A valine in one of the target's helices, lying against both helix 2 and helix 3 of the binder, is the landmark of this site. The target is an OsmC family protein from Lactobacillus acetotolerans, and the binder is an 83-residue minibinder. All structures and outcomes here are model predictions, with no experiment behind them.

Target sequence: MSKYTVNSYLVDDGIQVKTEAGKHTIICDEGLSDGGKDSGPDPVEYLAAAVDSCISISVGEINKTRHLNIKKFHIENHVMFKKTGPSTAIVSEMNLKVSFDSSMSKEEKEKFMKQTALVSTVYQTVSRAVKINLTVE

Starting binder: GESERRAASILEQLRELARLFESGDNASQVNRQLLALKLEYDELPDVEDDDLTSFFAAFMEYLENGRDEESEREVKAAFARLQ

In silico complex, binder last:
Amino acid sequence: MSKYTVNSYLVDDGIQVKTEAGKHTIICDEGLSDGGKDSGPDPVEYLAAAVDSCISISVGEINKTRHLNIKKFHIENHVMFKKTGPSTAIVSEMNLKVSFDSSMSKEEKEKFMKQTALVSTVYQTVSRAVKINLTVE
Amino acid sequence: GESERRAASILEQLRELARLFESGDNASQVNRQLLALKLEYDELPDVEDDDLTSFFAAFMEYLENGRDEESEREVKAAFARLQ
């Protein structure tokens, strides 16, 4: 089993978070209206990006290995919330619209994306708590 | 013929991936590689290999059942039959 260590540091006297993942650094913040400085994506945007990236990397690796000549692969992710109280909400759904150029028919693209999502670990993990709907355009 | 050579190559790659699957290291990469081999196997004309067919059926069921413990045991058993 691979394990990851990710270190996150709250800035002094603020709400920005600097995270070190291996040699890489990311910045998480909030928008100005939410008390941040808009210096990076918010936590929900990072969650969505993680799902999109996992699927996209899986596509990229299979595309390379199988020589599928997939081009312009793109995911549009629409994140939906469900209220859990007067001032609380959680992410309830992600609606993924996928498009790409290839020689596949639409039916073949749909099958490919279904199978590819099955091997995408972050997608599989998040889908246990969040309803994820993937459509191919 | 060419299909038989490709099936033999798939089998050799599965044997290598069996060790990685058992260790649990790089699980996402291993599963993507297994799917890529399944896609190649599905495209081979005139190949009838019961062990490969059964392995890929077990692998797909494992993925579709959310990688549960019972399906994982079936994949491991299917790898063992390829040895």
């Amino acid at each position: 089993m691979s394990k990851y260590t990710v270190n996150s540091y709250l800035v002094d006297d603020g709400i920005q978070v600097k995270t070190e993942a291996g040699k890489h650094t990311i910045i998480c913040d909030e928008g100005l209206s939410d008390g941040g400085k808009d210096s990076g994506p918010d936590p929900v945007e990072y969650l969505a990006a993680a799902v999109d990236s996992c699927i996209s990397i899986s596509v990229g690796e299979i595309n390379k290995t199988r020589h599928l000549n997939i081009k312009k692969f793109h995911i549009e992710n629409h994140v939906m919330f469900k209220k859990t109280g007067p001032s609380t909400a959680i992410v309830s759904e992600m609606n993924l619209k996928v498009s790409f150029d290839s020689s596949m028919s639409k039916e073949e693209k749909e099958k490919f994306m279904k199978q590819t999502a099955l091997v995408s670990t972050v997608y599989q993990t998040v889908s246990r708590a969040v309803k994820i709907n993937l459509t191919v355009e | 013929g060419e299909s038989e050579r490709r099936a033999a190559s798939i089998l050799e790659q599965l044997r290598e991936l069996a060790r990685l699957f058992e260790s649990g290291d790089n699980a996402s990469q291993v599963n993507r590689q297994l799917l890529a081999l399944k896609l190649e196997y599905d495209e081979l004309p005139d190949v009838e290999d019961d062990d490969l067919t059964s392995f890929f059926a077990a692998f797909m069921e494992y993925l579709e059942n959310g990688r549960d413990e019972e399906s994982e045991r079936e994949v491991k058993a299917a790898f063992a039959r390829l040895q």

That valine is target Val119. At the start, binder Leu35 and Leu63 rest against it, binder Arg32 pairs with target Glu61, and binder Glu43 pairs with target Arg66. Each design is made from and compared with the parent, the best binder so far. Replacements are always in the binder and carry forward only where stated.

## Design 1

Problem: What happens with serine in place of Leu39 (helix 2) and methionine in place of Leu63 (helix 3)?

Solution: The design is less likely to bind, by the model. In the parent, Leu39 only grazes the target, while Leu63 sits against target Leu118 and Val119. The variant has no reliable pose, so its contacts are unknown, and neither replacement can be blamed alone.

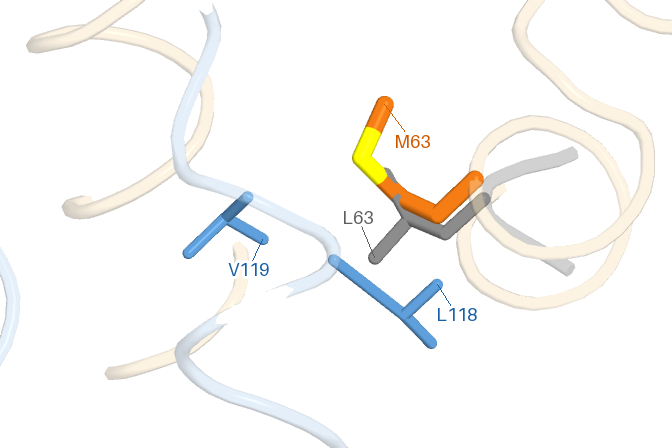
Methionine in place of Leu63 by target Leu118 and Val119, with the old side chain gray, the new one orange and target residues blue. In every panel, a dashed line is a polar contact in that particular model; the text counts only contacts that most of the models share.

## Design 2

Problem: How does glutamine in place of Leu39 fare?

Solution: Predicted binding is about the same. Where leucine makes only glancing contact, the amide hydrogen-bonds to target Arg66 and Gln115. Binder Leu35 and Glu40 lose packing against target Ile62 and Arg66 respectively, which may offset the gain.

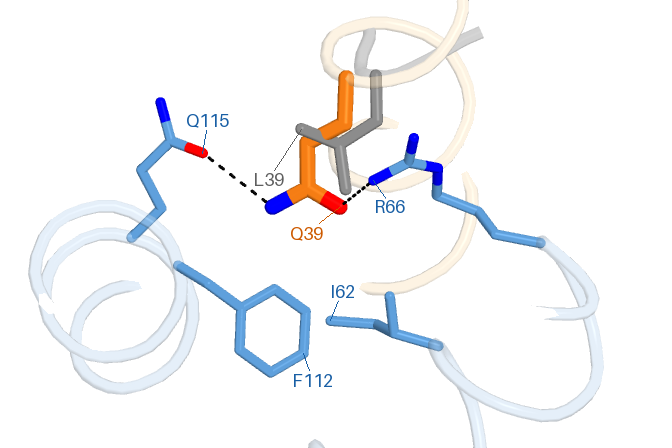
Glutamine in place of Leu39, with target Ile62, Arg66, Phe112 and Gln115.

## Design 3

Problem: What does histidine in place of Gln29, in helix 2, do?

Solution: The modelled interface improves. Glutamine hardly reaches target Glu61, whereas histidine lies against it and forms a hydrogen bond. Binder Arg32 also gains a hydrogen bond to target Ser58, and binder Gln33 to target Glu61 and Thr65. This fuller polar network probably explains the gain, and His29 carries forward.

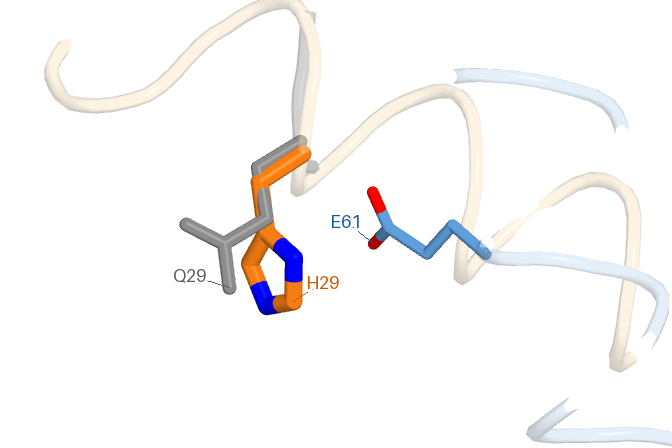
Histidine in place of Gln29, with target Glu61.

## Design 4

Problem: What is the effect of phenylalanine in place of Arg67, in a loop?

Solution: It is predicted to stabilize the complex. Arginine's hydrogen bonds to target Thr121 and the Leu118 backbone give way to a ring resting on target Gln124. The backbone of binder Leu63 gains a hydrogen bond to that glutamine, and binder Met60 packs against target Gln115. Better packing may outweigh the lost bonds. Phe67 joins the parent.

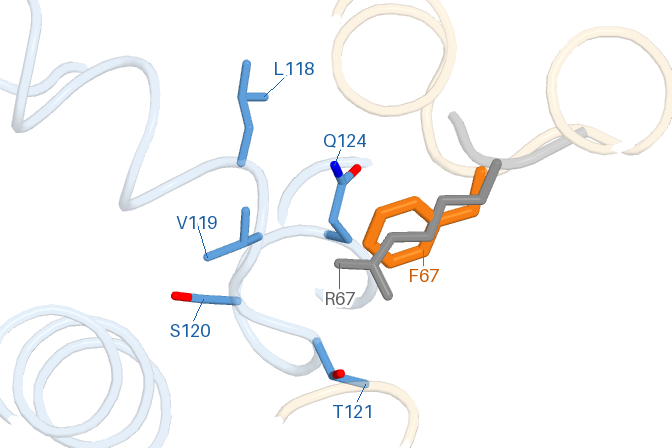
Phenylalanine in place of Arg67, with target Leu118 through Thr121 and Gln124.

## Design 5

Problem: Does glutamate in place of Asp42, in helix 2, matter?

Solution: The modelled interface is essentially unchanged. Aspartate has no lasting target contact, and the longer glutamate reaches target Lys111. Such a salt bridge may add little when water competes for both charges.

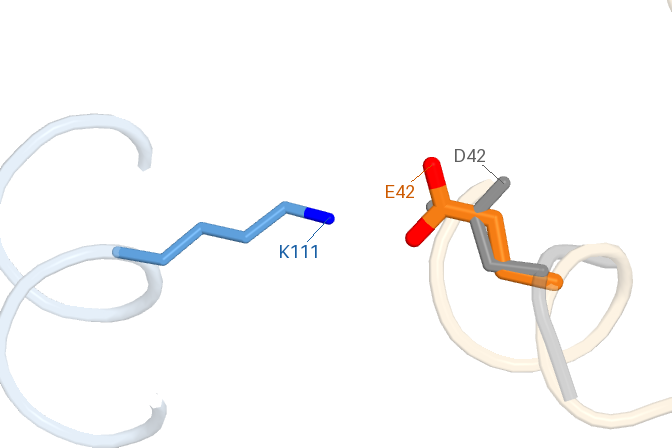
Glutamate in place of Asp42, with target Lys111.

## Design 6

Problem: What follows from lysine in place of Leu35, in helix 2?

Solution: The design is far less likely to bind, by the model. Leucine nestles among target Ile62, Gln115 and Val119, but with lysine no dependable pose emerges. Burying a charge against this largely nonpolar patch is probably costly.

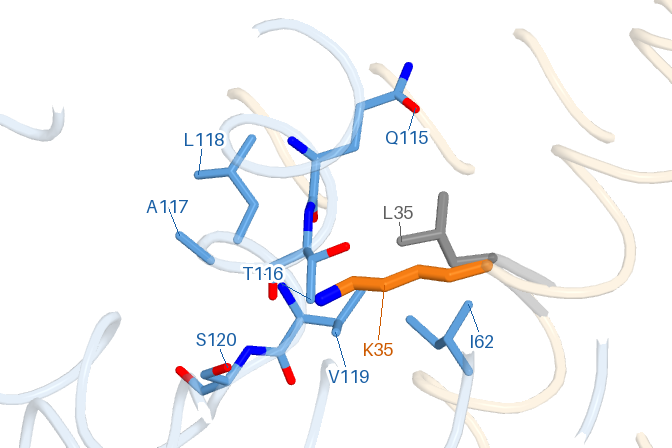
Lysine in place of Leu35, laid onto the parent's pose, with target Ile62 and Gln115 through Ser120.

## Design 7

Problem: How does aspartate in place of Glu43, in helix 2, compare?

Solution: Predicted binding holds steady. The shorter acid keeps the salt bridge to target Arg66, although binder Glu40 loses its own. Either acid seems to serve at position 43.

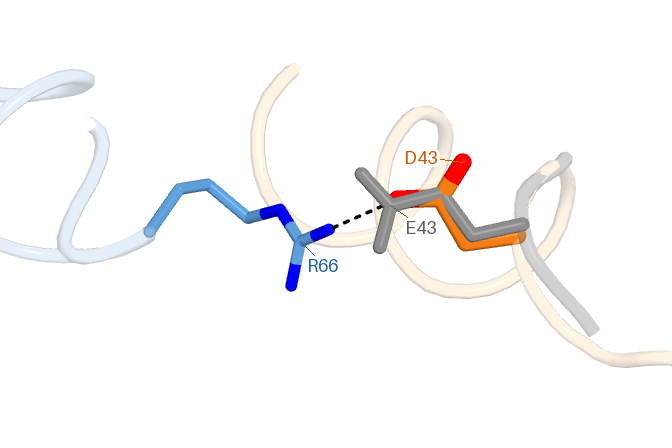
Aspartate in place of Glu43, with target Arg66.

## Design 8

Problem: What comes of proline in place of Arg19, in helix 1?

Solution: The prediction hardly moves. Neither residue makes steady contact with the target. Proline often disrupts helices, so this result is no assurance about the binder's own stability.

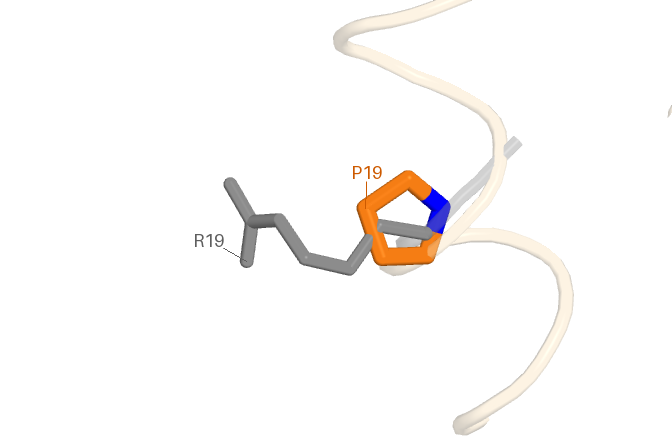
Proline in place of Arg19, with no target residue near enough to draw.

## Design 9

Problem: What does tyrosine in place of Leu63, in helix 3, bring?

Solution: The modelled interface deteriorates sharply. Tyrosine still lies against target Leu118 and Val119, but the backbone hydrogen bond to target Gln124 disappears. A broad ring with a polar tip may fit this surface less well than leucine.

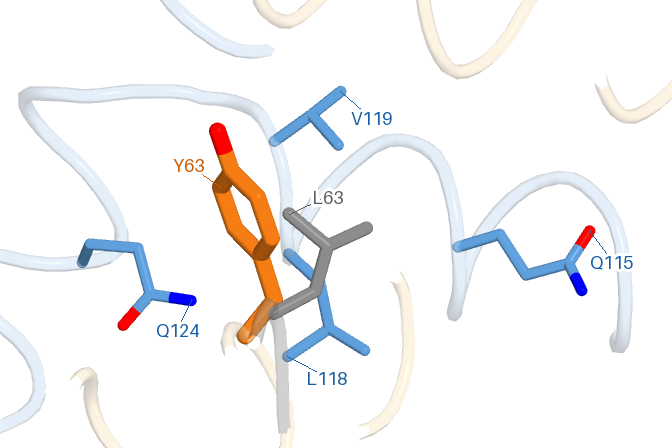
Tyrosine in place of Leu63, with target Gln115, Leu118, Val119 and Gln124.

## Design 10

Problem: What about glutamate in place of Leu63?

Solution: The design is predicted to bind much more weakly. Glutamate keeps both the packing and the backbone hydrogen bond, so lost contacts do not explain the drop. The likely cost is stripping water from a carboxylate beside nonpolar target Leu118 and Val119.

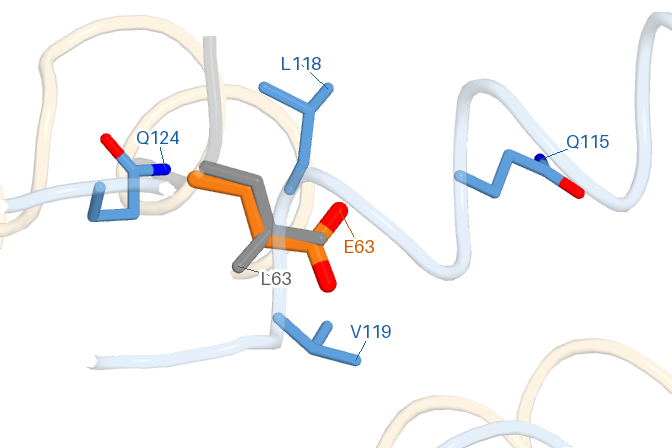
Glutamate in place of Leu63, with target Gln115, Leu118, Val119 and Gln124.

## Design 11

Problem: How do lysine in place of Arg32 (helix 2) and isoleucine in place of Phe67 (loop) fare together?

Solution: The pair is predicted to destabilize the complex. Lysine keeps the salt bridge to target Glu61, but trades packing on target Ile57 for Val119 and loses the hydrogen bond to target Ser58. Binder Gln33 loses its hydrogen bonds too, while isoleucine still meets target Gln124. The thinner polar network may matter, but neither replacement is tested alone.

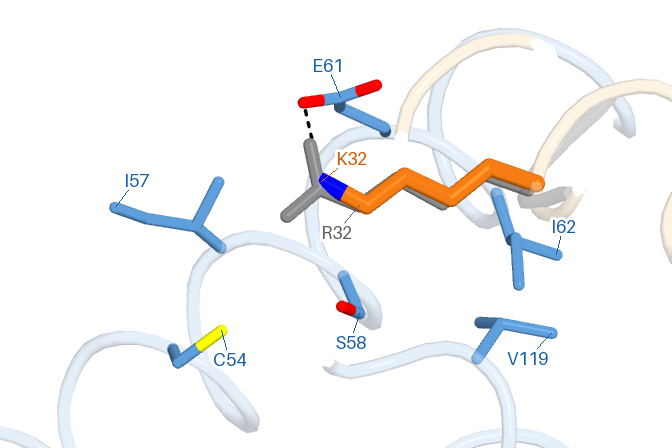
Lysine in place of Arg32, with target Cys54, Ile57, Ser58, Glu61, Ile62 and Val119.

## Design 12

Problem: What results from aspartate in place of Ala36, in helix 2?

Solution: The modelled interface deteriorates greatly. Like alanine, aspartate sits against target Thr65 and Arg66, and it adds a salt bridge to the arginine. However, binder Gln33 loses its hydrogen bonds and binder Leu39 leaves target Phe112. A larger, polar side chain may unsettle closely packed helices.

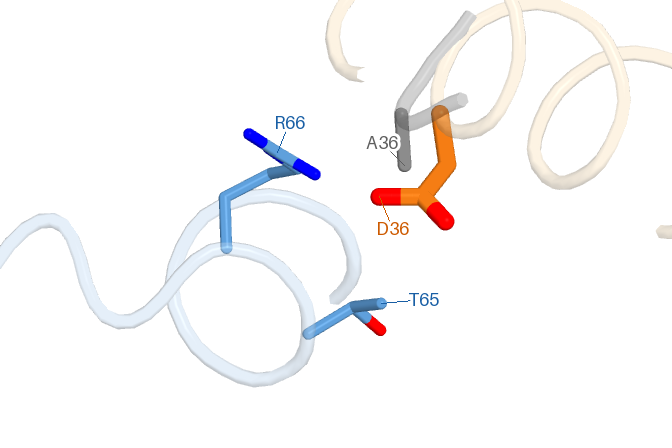
Aspartate in place of Ala36, with target Thr65 and Arg66.

## Design 13

Problem: What changes with methionine in place of Arg6, in helix 1?

Solution: Predicted binding stays level. Arg6 lies near the like charge of target Arg66, whereas methionine has no lasting target contact. The repulsion it removes is presumably weak.

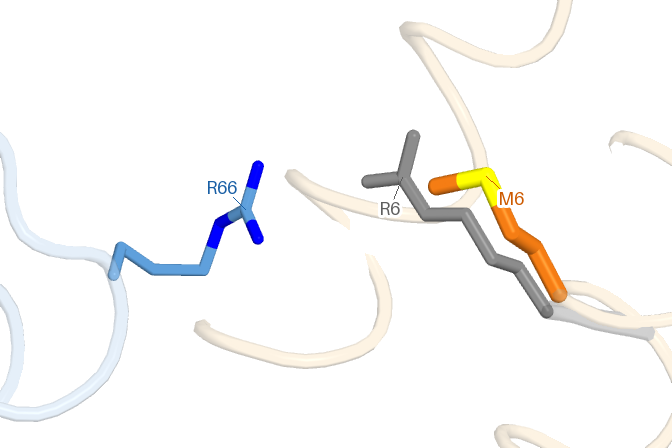
Methionine in place of Arg6, with target Arg66.

## Design 14

Problem: How does the binder respond to alanine in place of Leu35?

Solution: It is predicted to bind more weakly. Alanine only brushes target Ile62 and Val119 and no longer reaches target Gln115. Nonpolar character seems insufficient without the bulk to fill this space.

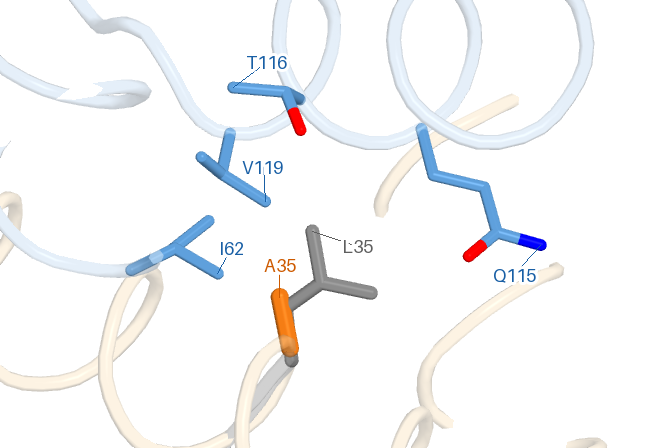
Alanine in place of Leu35, with target Ile62, Gln115, Thr116 and Val119.

## Design 15

Problem: What do aspartate in place of Ser28 and arginine in place of Asn31, both in helix 2, do?

Solution: The design is more likely to bind, by the model. Aspartate keeps serine's hydrogen bond to target Thr121, adds one to its backbone and rests on target Ser120. Arginine retains asparagine's packing on target Val119 and hydrogen-bonds to that residue's backbone and to target Thr121. These added bonds plausibly help, though the credit cannot be divided. Both replacements carry forward.

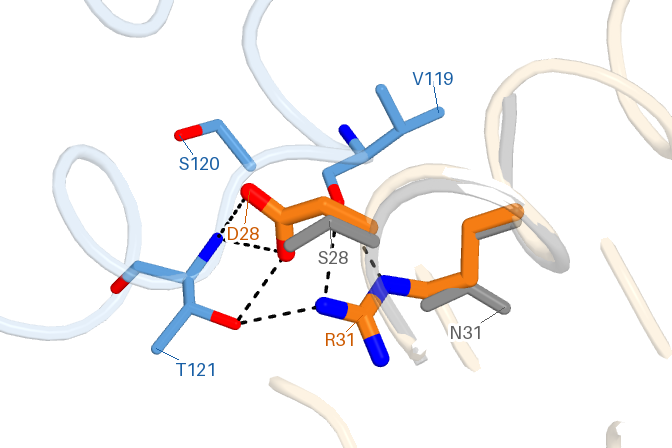
Aspartate in place of Ser28 and arginine in place of Asn31, with target Val119, Ser120 and Thr121.

## Design 16

Problem: What is the outcome of glutamate in place of Leu35?

Solution: It is predicted to destabilize the complex. Glutamate preserves leucine's contacts with target Ile62, Gln115, Thr116 and Val119 and adds a hydrogen bond to the threonine. That bond apparently cannot repay the cost of burying a charge.

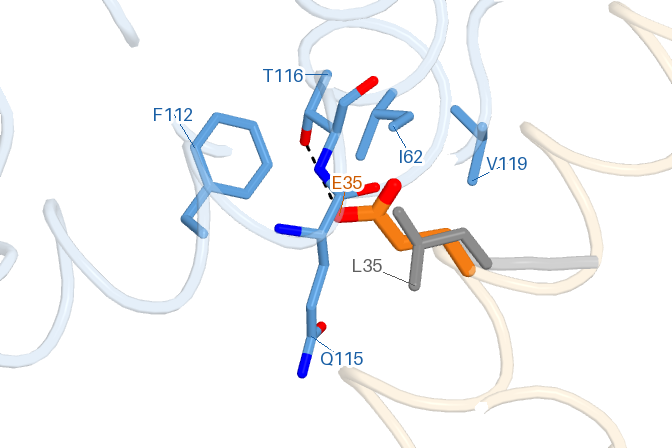
Glutamate in place of Leu35, with target Ile62, Phe112, Gln115, Thr116 and Val119.

## Design 17

Problem: What happens with serine in place of Leu35 and glutamine in place of Glu43?

Solution: The modelled interface deteriorates. Serine exchanges leucine's packing for hydrogen bonds to target Gln115, while neutral glutamine gives up the salt bridge and scarcely meets target Arg66. Either loss could contribute.

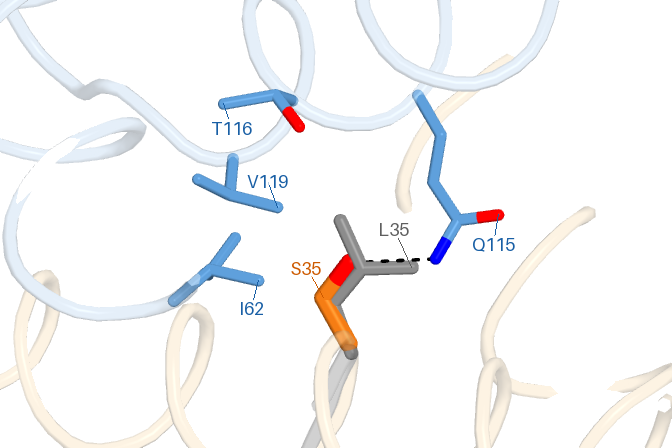
Serine in place of Leu35, with target Ile62, Gln115, Thr116 and Val119.

## Design 18

Problem: How do tyrosine in place of His29 and histidine in place of Leu63 compare with the parent?

Solution: The design is far less likely to bind, by the model. Tyrosine loses the hydrogen bond to target Glu61 and most contact with it. Histidine keeps leucine's contacts but sets a polar ring against target Leu118 and Val119. Binder Arg31 also loses its bond to the target backbone, and binder Glu40 its salt bridge. Both replacements may share the blame.

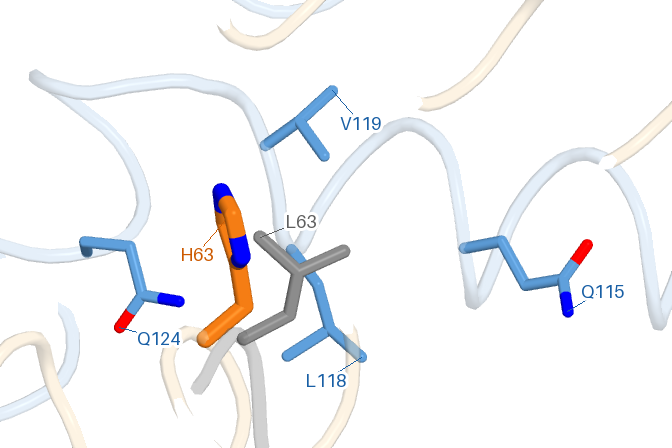
Histidine in place of Leu63, with target Gln115, Leu118, Val119 and Gln124.

## Design 19

Problem: What follows from glutamine in place of Asp28 and serine in place of Ala36?

Solution: The design is predicted to bind more weakly. Glutamine still bonds to the backbone of target Thr121, but loses the bond to its side chain and the contact with target Ser120. Serine packs where alanine does, and binder His29 no longer rests on target Glu61. The two effects cannot be separated.

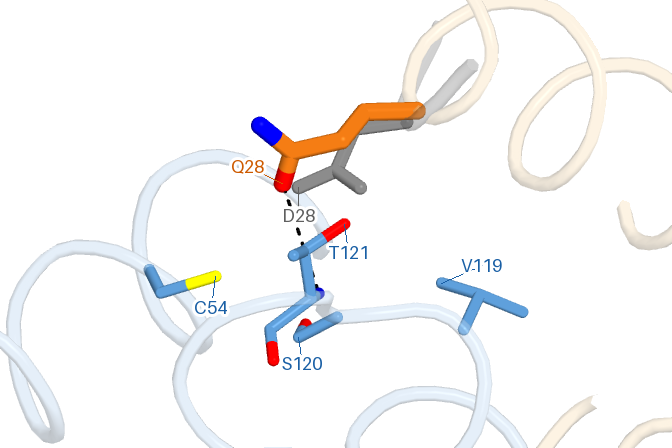
Glutamine in place of Asp28, with target Cys54, Val119, Ser120 and Thr121.

## What the target wants

Design 15 is the best overall, carrying Asp28, His29, Arg31 and Phe67. It is far more likely to bind than the starting binder, by the model, and its interface is confidently predicted.

Final binder: GESERRAASILEQLRELARLFESGDNADHVRRQLLALKLEYDELPDVEDDDLTSFFAAFMEYLENGFDEESEREVKAAFARLQ

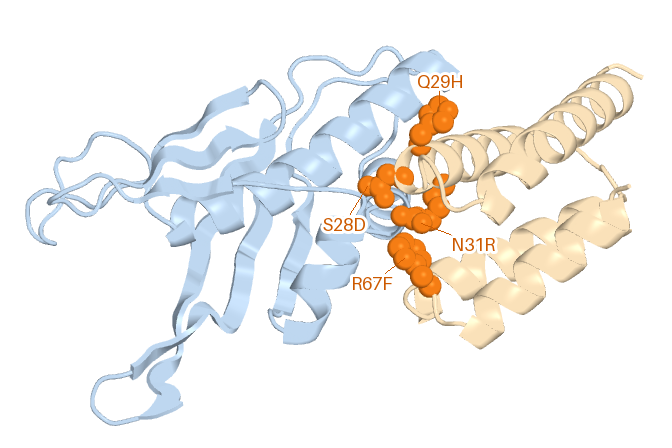
The final complex, with the target pale blue, the binder pale orange and the side chains that differ from the start as orange spheres.

The predictions favor leucine at binder positions 35 and 63, covering the nonpolar patch of target Ile62, Leu118 and Val119, and a small alanine at 36 against target Thr65 and Arg66. Around this core they favor binder His29, Arg32 and Gln33 bonding to target Glu61, binder Asp28 and Arg31 together engaging target Thr121, and binder Phe67 resting on target Gln124. Either acid suits position 43, and the replacements tried alone at 6, 19, 39 and 42 make little difference.

They disfavor charge or lost bulk at 35, tyrosine or glutamate at 63, and aspartate at 36. In these models, an added hydrogen bond or salt bridge does not make up for a poorly fitting core.